The target was recombinase RecA from Paracoccus, possibly just one domain of it: MKIFVNSGSTATITATRDIVSGELVAEGALVGFAQADAAEGDLVAIVTEGVFQVDVLTATDVELGDVIYLDAGSLTTDATDTVRAGVAYSAGTSDGVTATVNVKINT

The starting binder was a nanobody of 116 residues, numbered sequentially along the chain: QVQLVESGGGLVQPRGSLRLSCAASGFSSNHYTISWYRQAPGKEREMVSTINLGSGRTNYSDSVKGRFTISRDNAKNTVYLHMNSLKPEDTAVYYCNAKLGLINPWGQGTQVTVSS

Folding the sequences together gives this model.
Amino acid sequence: MKIFVNSGSTATITATRDIVSGELVAEGALVGFAQADAAEGDLVAIVTEGVFQVDVLTATDVELGDVIYLDAGSLTTDATDTVRAGVAYSAGTSDGVTATVNVKINT
Amino acid sequence: QVQLVESGGGLVQPRGSLRLSCAASGFSSNHYTISWYRQAPGKEREMVSTINLGSGRTNYSDSVKGRFTISRDNAKNTVYLHMNSLKPEDTAVYYCNAKLGLINPWGQGTQVTVSS
């Protein structure tokens, strides 16, 4: 079938800056974890599917289904000047600044 | 390897001031958050302040608001914690931590002692 390309679990992007393996990056509305180090201008594969246990910057507790945003490499519950990263796949208790949350990306 | 190195700790009198540094190395991104934590003997590690090096967004714990200021120098990949109006209860080992996607390294810590 000519319209199928791949499963969509990874994407290859051109790095717009130096990227470190494991870093969370955005390509427009698409977010992903870099699979390797990449210099600006290089191709790099990013993981675009999955649920990841990560620290989320939030002053308040997180509930299942809450929207999670990306602020320049860091996850947050604050939508201001951020990119949508996904949704909370678990609850998480905030210590006043950070909660550990399972986040499903690109959803 | 991504590494964080704290510096600037020491002995200071109450109501004094001190500047801590957290220098990041082993990567060339500024798309991450640096968090300062502190741990006094016999106590749980607690959050002090955060800054996102990319966006400049900051947060402070209630215990340090108005006394501590966090800032960044992206050219040096370094974060500063400016501590003013220091109290004996600010005595602790201060650690920095990075939130860089799946990479969350800790520094080794720097001792701050506030004694009269």

The site was mostly loops, with some stretches of strand. The nanobody's CDR1 lay near target residues R17 to E23 and reached across to A72. CDR2 faced an acidic loop carrying D71 and D78, and also touched V97. CDR3 lay against V20 to E23 and formed a salt bridge with target D55. Every structure and binding outcome here was computed, not measured.

## Step 1: position 57 in CDR2

We begin with R to N at position 57, which gave a large predicted loss. Binder R57 had formed salt bridges with target D71 and D78 and a hydrogen bond to the backbone of T80. Asparagine managed only a hydrogen bond to D71, and some CDR1 contacts also fell away. A short, neutral side chain probably could not replace arginine's reach and charge between these acids. The starting design remained the running best.

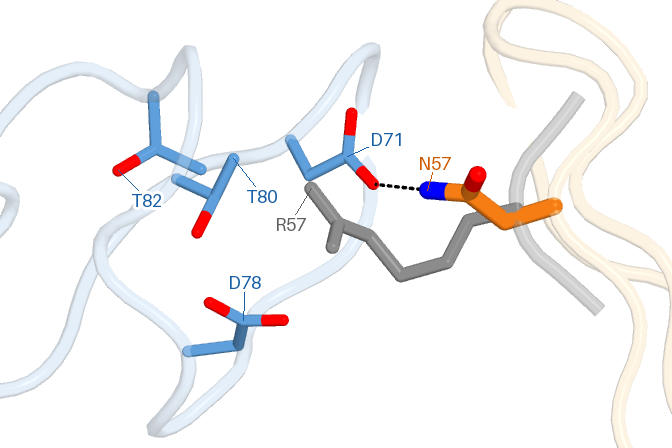
R to N at position 57 near target D71, D78, T80 and T82, with the old side chain gray, the new one orange and target residues blue. In every panel, a dashed line is a polar contact in that particular model; some don't hold up in repeat predictions, and the text doesn't count them.

## Step 2: position 102 in CDR3

With L to T at position 102, the nanobody was predicted to bind more tightly. Leucine had rested against target G22 and F33, with a backbone-to-backbone hydrogen bond to G22. Threonine paired its backbone with S21 instead and added a side-chain hydrogen bond to that residue's backbone. Elsewhere, binder H31 gained a hydrogen bond to target R17, while F27, S28 and S29 lost contacts. A small hydroxyl-bearing residue seemed to suit this exposed backbone, and T102 was carried forward.

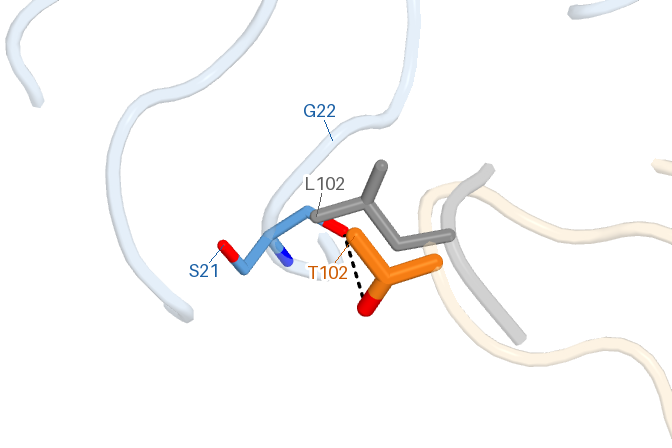
L to T at position 102 beside target S21 and G22, with the old binder laid onto the new pose.

## Step 3: position 28 in CDR1

For S to L at position 28, the predicted effect was negative. Serine had only grazed target D18 and V20. Leucine settled against V20, but binder I103 lost its own contact there, and T102 lost its side-chain hydrogen bond to S21. The new hydrophobic contact may have come at the expense of CDR3, and serine stayed.

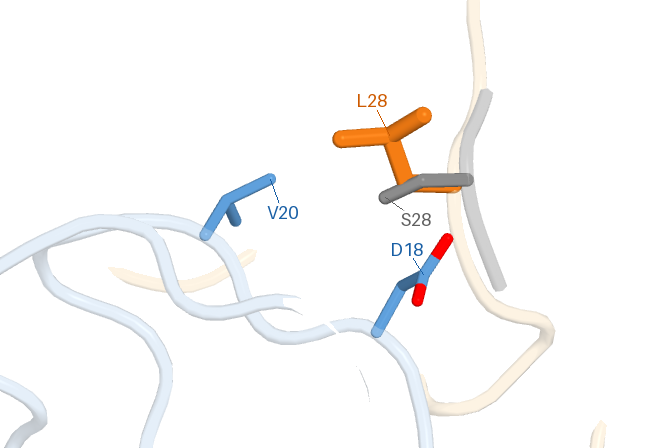
S to L at position 28, with target D18 and V20.

## Step 4: position 28 in CDR1

S to D at position 28 was predicted to destabilize the complex greatly. In place of serine's light touch, aspartate put a negative charge beside target D18, where repulsion was a likely cost. Some contacts appeared elsewhere, but binder L100 lost V20 and T102 lost its backbone pairing with S21. The edit was dropped.

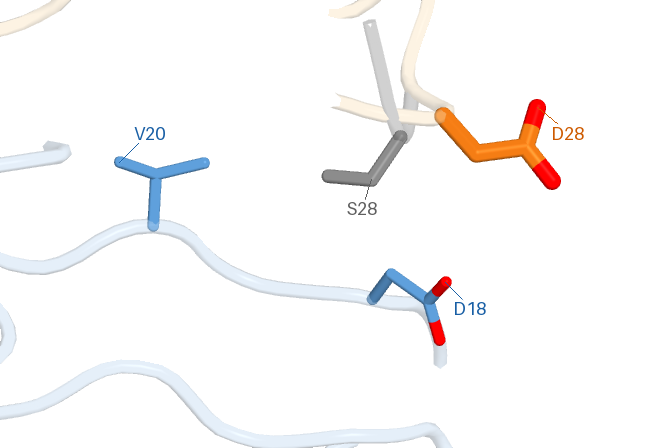
S to D at position 28, with target D18 and V20.

## Step 5: position 54 in CDR2

Next came G to R at position 54, and with it a large predicted loss. Glycine had scarcely reached target A72, whereas arginine lay against it. The contacts did not explain the loss, though glycine may have allowed a loop shape that other residues adopt less easily. The running best kept G54.

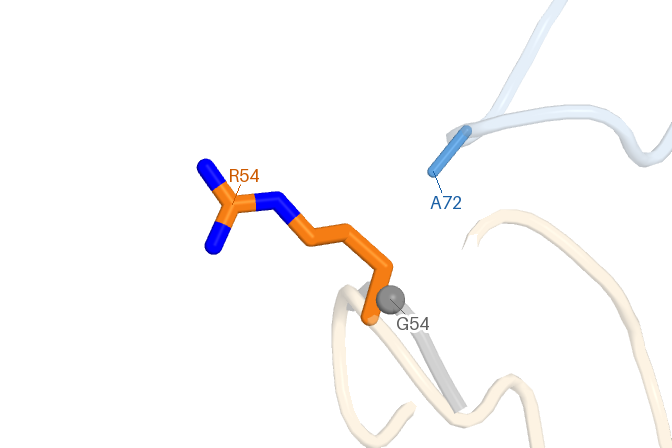
G to R at position 54, next to target A72.

## Step 6: position 31 in CDR1

After H to F at position 31, the design was predicted to bind much more weakly. Histidine had nestled against target R17 and A72 and made a hydrogen bond to R17. Phenylalanine touched both but lacked the ring nitrogens for that bond. Binder T102 also switched from S21 to G22. An aromatic ring alone seemed insufficient, so histidine stayed.

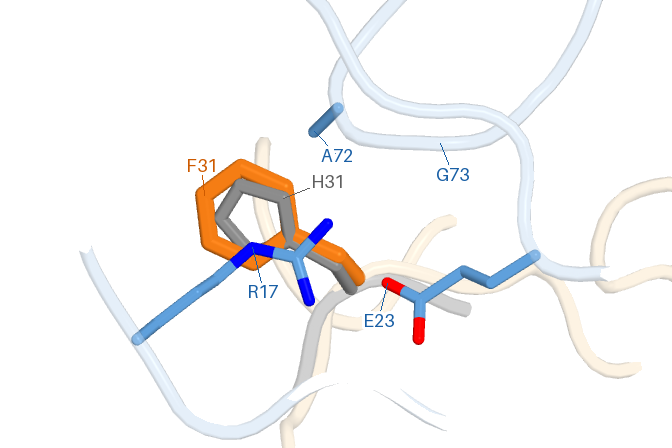
H to F at position 31, among target R17, E23, A72 and G73.

## Step 7: position 32 in CDR1

The predicted effect of Y to T at position 32 was strongly negative. Tyrosine had only brushed target A72, and threonine did little more with A72 and S74. Other contacts were reshuffled: binder T33 gained L57 and S74, while N52 lost a hydrogen bond to A72 and L100 lost V20. Tyrosine may have supported the binder's loops, although the contacts could not establish that. It was retained.

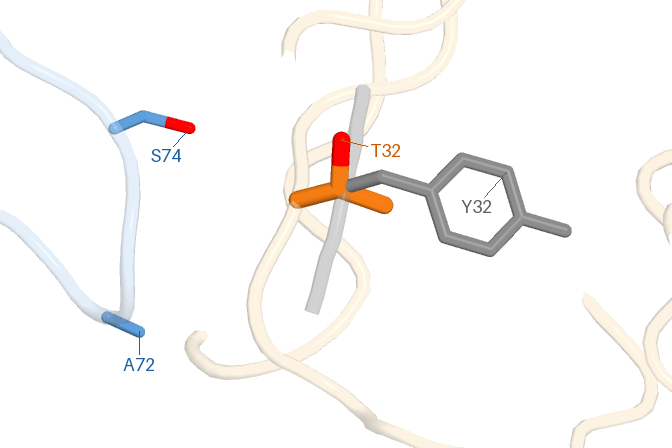
Y to T at position 32, near target A72 and S74.

## Step 8: position 52 in CDR2

N to D at position 52 was predicted to stabilize the complex. Asparagine had made hydrogen bonds to the backbone of target D71 and A72. Aspartate fitted closely into the same loop, with hydrogen bonds to the backbone of A72, G73 and S74 and to the S74 side chain. Binder H31 also gained a bond to the A72 backbone.

Aspartate sat near the negative charge of target D71, but a carboxylate is a good acceptor for a run of backbone NH groups, and that fit probably outweighed the repulsion. D52 joined T102 in the running best.

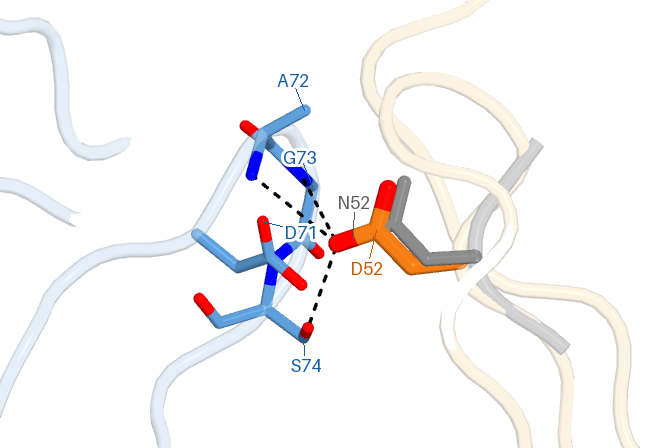
N to D at position 52, against target D71, A72, G73 and S74.

## Step 9: position 28 in CDR1

S to L at position 28, now in the design carrying D52, produced a large predicted loss. Serine still only skimmed target D18 and V20. The leucine variant could not be placed reliably on the target, so its contacts offered no explanation. The direction matched step 3, and serine stayed.

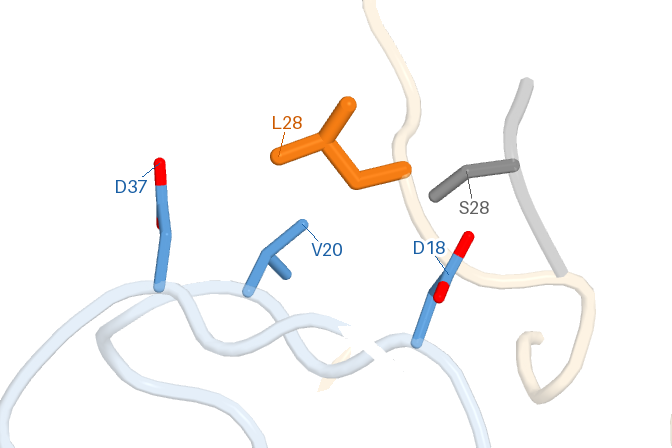
S to L at position 28, with target D18, V20 and D37.

## Step 10: position 31 in CDR1

H to W at position 31 was predicted to destabilize the complex severely. By now histidine made hydrogen bonds to both target R17 and the backbone of A72. Tryptophan lay against those residues but made neither bond. Together with phenylalanine, this suggested that the position needed histidine's compact, polar ring, and the edit was set aside.

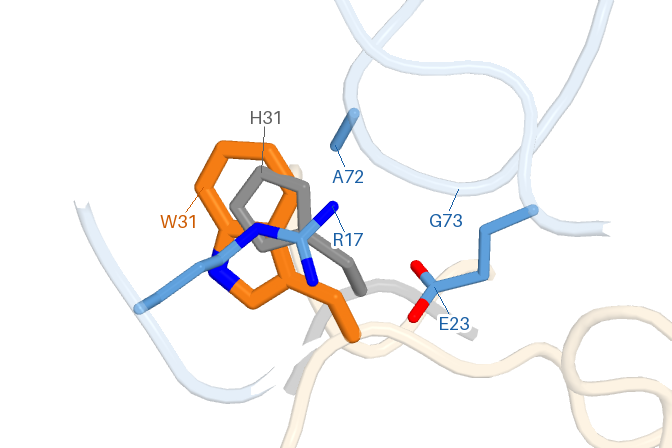
H to W at position 31, among target R17, E23, A72 and G73.

## Step 11: position 59 in CDR2

From N to M at position 59 came a predicted gain. Asparagine had hardly engaged target L57 and V97. Methionine stretched across L57, T58, A59 and V97, and binder T50 gained contact with V97, although framework residue M47 lost T98. A flexible, nonpolar side chain plausibly covered this largely hydrophobic patch better than a short amide. M59 was carried forward with D52 and T102.

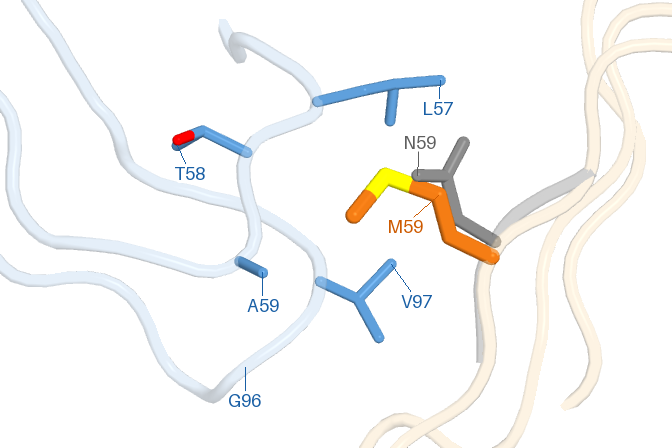
N to M at position 59, with target L57, T58, A59, G96 and V97.

## Step 12: position 52 in CDR2

With D to N at position 52, a reversal of step 8, the nanobody was predicted to bind far more weakly. Asparagine made hydrogen bonds to the backbone of target D71 and A72 and to the S74 side chain, but lacked aspartate's bonds to the backbone of G73 and S74. Binder H31 lost its bond to A72 as well. Both directions of the swap thus favored aspartate, which stayed.

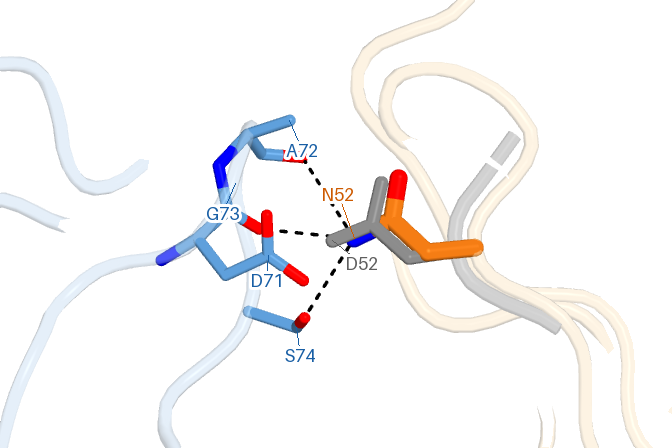
D to N at position 52, against target D71, A72, G73 and S74.

## Step 13: position 101 in CDR3

G to E at position 101 led to a large predicted loss. Glycine had been in faint contact with target S21, G22 and E23, and glutamate found no lasting partner. The whole binder shifted, and its H31 came away from target R17. Added bulk, a negative charge near E23 or lost backbone freedom could each have contributed. Glycine was kept.

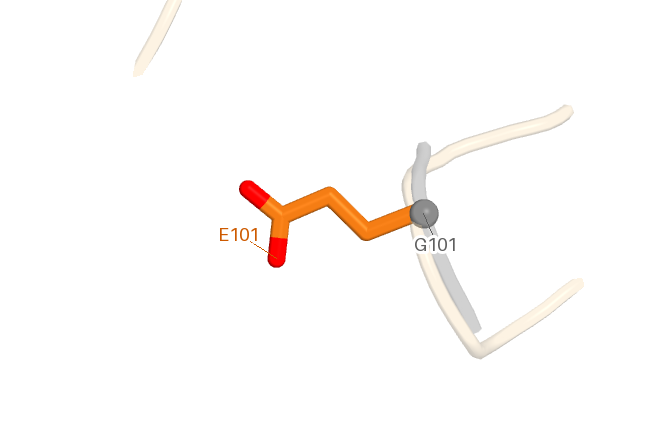
G to E at position 101, with the old binder laid onto the new pose and no target residue close enough to draw.

## Step 14: position 55 in CDR2

For S to D at position 55, the predicted effect was heavily negative. Serine had made a hydrogen bond to target D71. The aspartate variant's placement was too uncertain to interpret, but trading a hydrogen-bond donor for another acid near target D71 and binder D52 would plausibly cause repulsion. The running best was unchanged.

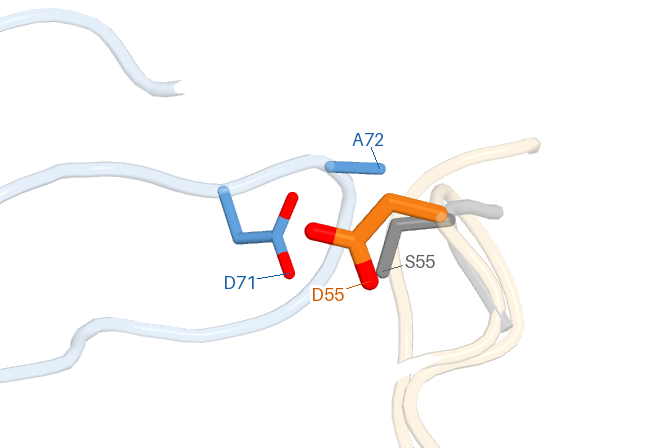
S to D at position 55 near target D71 and A72, with the variant laid onto the earlier design's pose.

## Step 15: position 50 in CDR2

T to Y at position 50 gave a design predicted to bind much more weakly. Threonine had sat against target L57 and V97. Tyrosine kept both and added a hydrogen bond to S74, but binder K99 lost its salt bridge with target D55. The large ring may have disturbed the surrounding fit at a cost greater than its new contacts repaid. Threonine stayed.

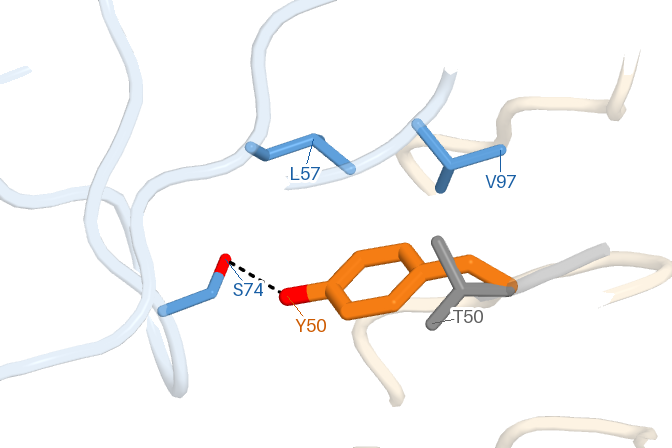
T to Y at position 50, with target L57, S74 and V97.

## Step 16: position 103 in CDR3

I to V at position 103 left predicted binding essentially unchanged. Isoleucine had leaned on target V20, and the shorter valine only just reached it. That contact seemed to contribute little, and the running best kept isoleucine.

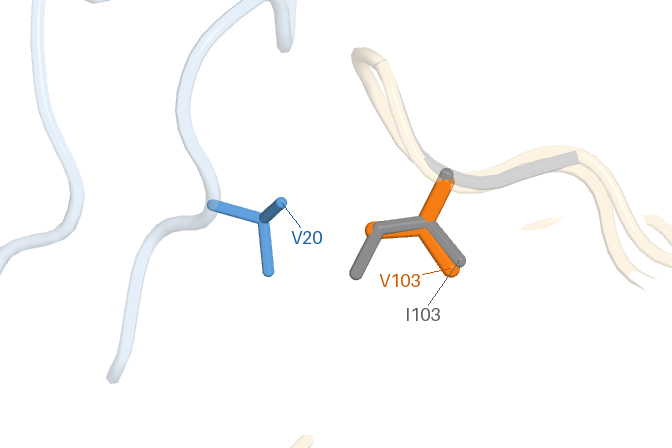
I to V at position 103, beside target V20.

## Step 17: position 29 in CDR1

For S to T at position 29, the predicted effect was neutral. Serine had lightly touched target R17, D18 and E23, and threonine was similarly loose against R17 and D18. There was apparently room for the extra methyl group but no benefit from it, so serine stayed.

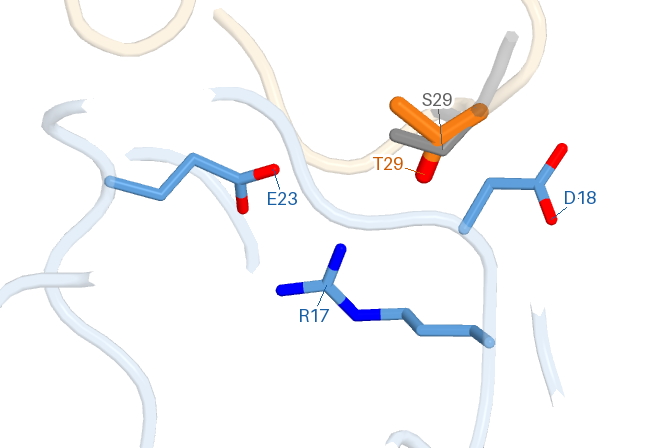
S to T at position 29, near target R17, D18 and E23.

## The overall best and what the target wanted

The overall best combined L to T at position 102, N to D at position 52 and N to M at position 59. It was predicted to bind far more tightly than the start, with a confidently modeled interface.

Its sequence was: QVQLVESGGGLVQPRGSLRLSCAASGFSSNHYTISWYRQAPGKEREMVSTIDLGSGRTMYSDSVKGRFTISRDNAKNTVYLHMNSLKPEDTAVYYCNAKLGTINPWGQGTQVTVSS

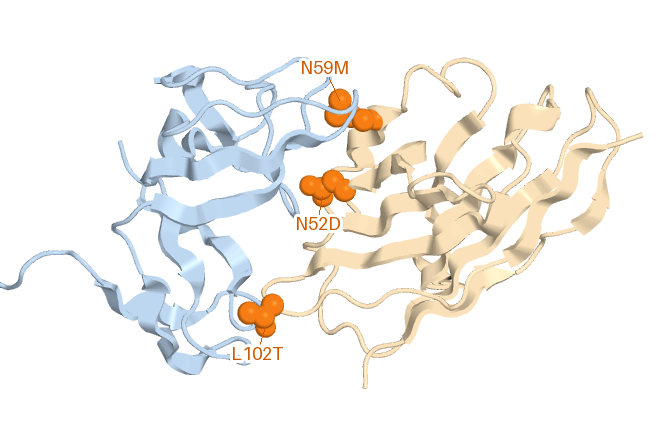
The final complex, with the target pale blue, the binder pale orange and the side chains that differ from the start as orange spheres.

Around the target's loop from D71 to T80, the predictions favored precisely placed polar groups on the binder: aspartate at 52 to meet the backbone, serine at 55 to bond with D71, and arginine at 57 to span D71 and D78. Histidine at 31 linked that loop to target R17.

Over target L57 and V97, they favored a flexible hydrophobic residue at binder position 59 and a small one at 50. In CDR3, they favored threonine at 102 against the S21 backbone. Binder K99 paired with target D55, and L100 lay against V20 and E23, though neither was edited.

The predictions argued against acids at binder positions 28, 55 and 101, leucine at 28, and larger rings at 31 and 50. They also favored keeping G54, G101 and Y32 despite their slight contact with the target, while tolerating conservative edits at 29 and 103. Overall, they favored side chains that matched the local backbone and charge while preserving the neighboring contacts.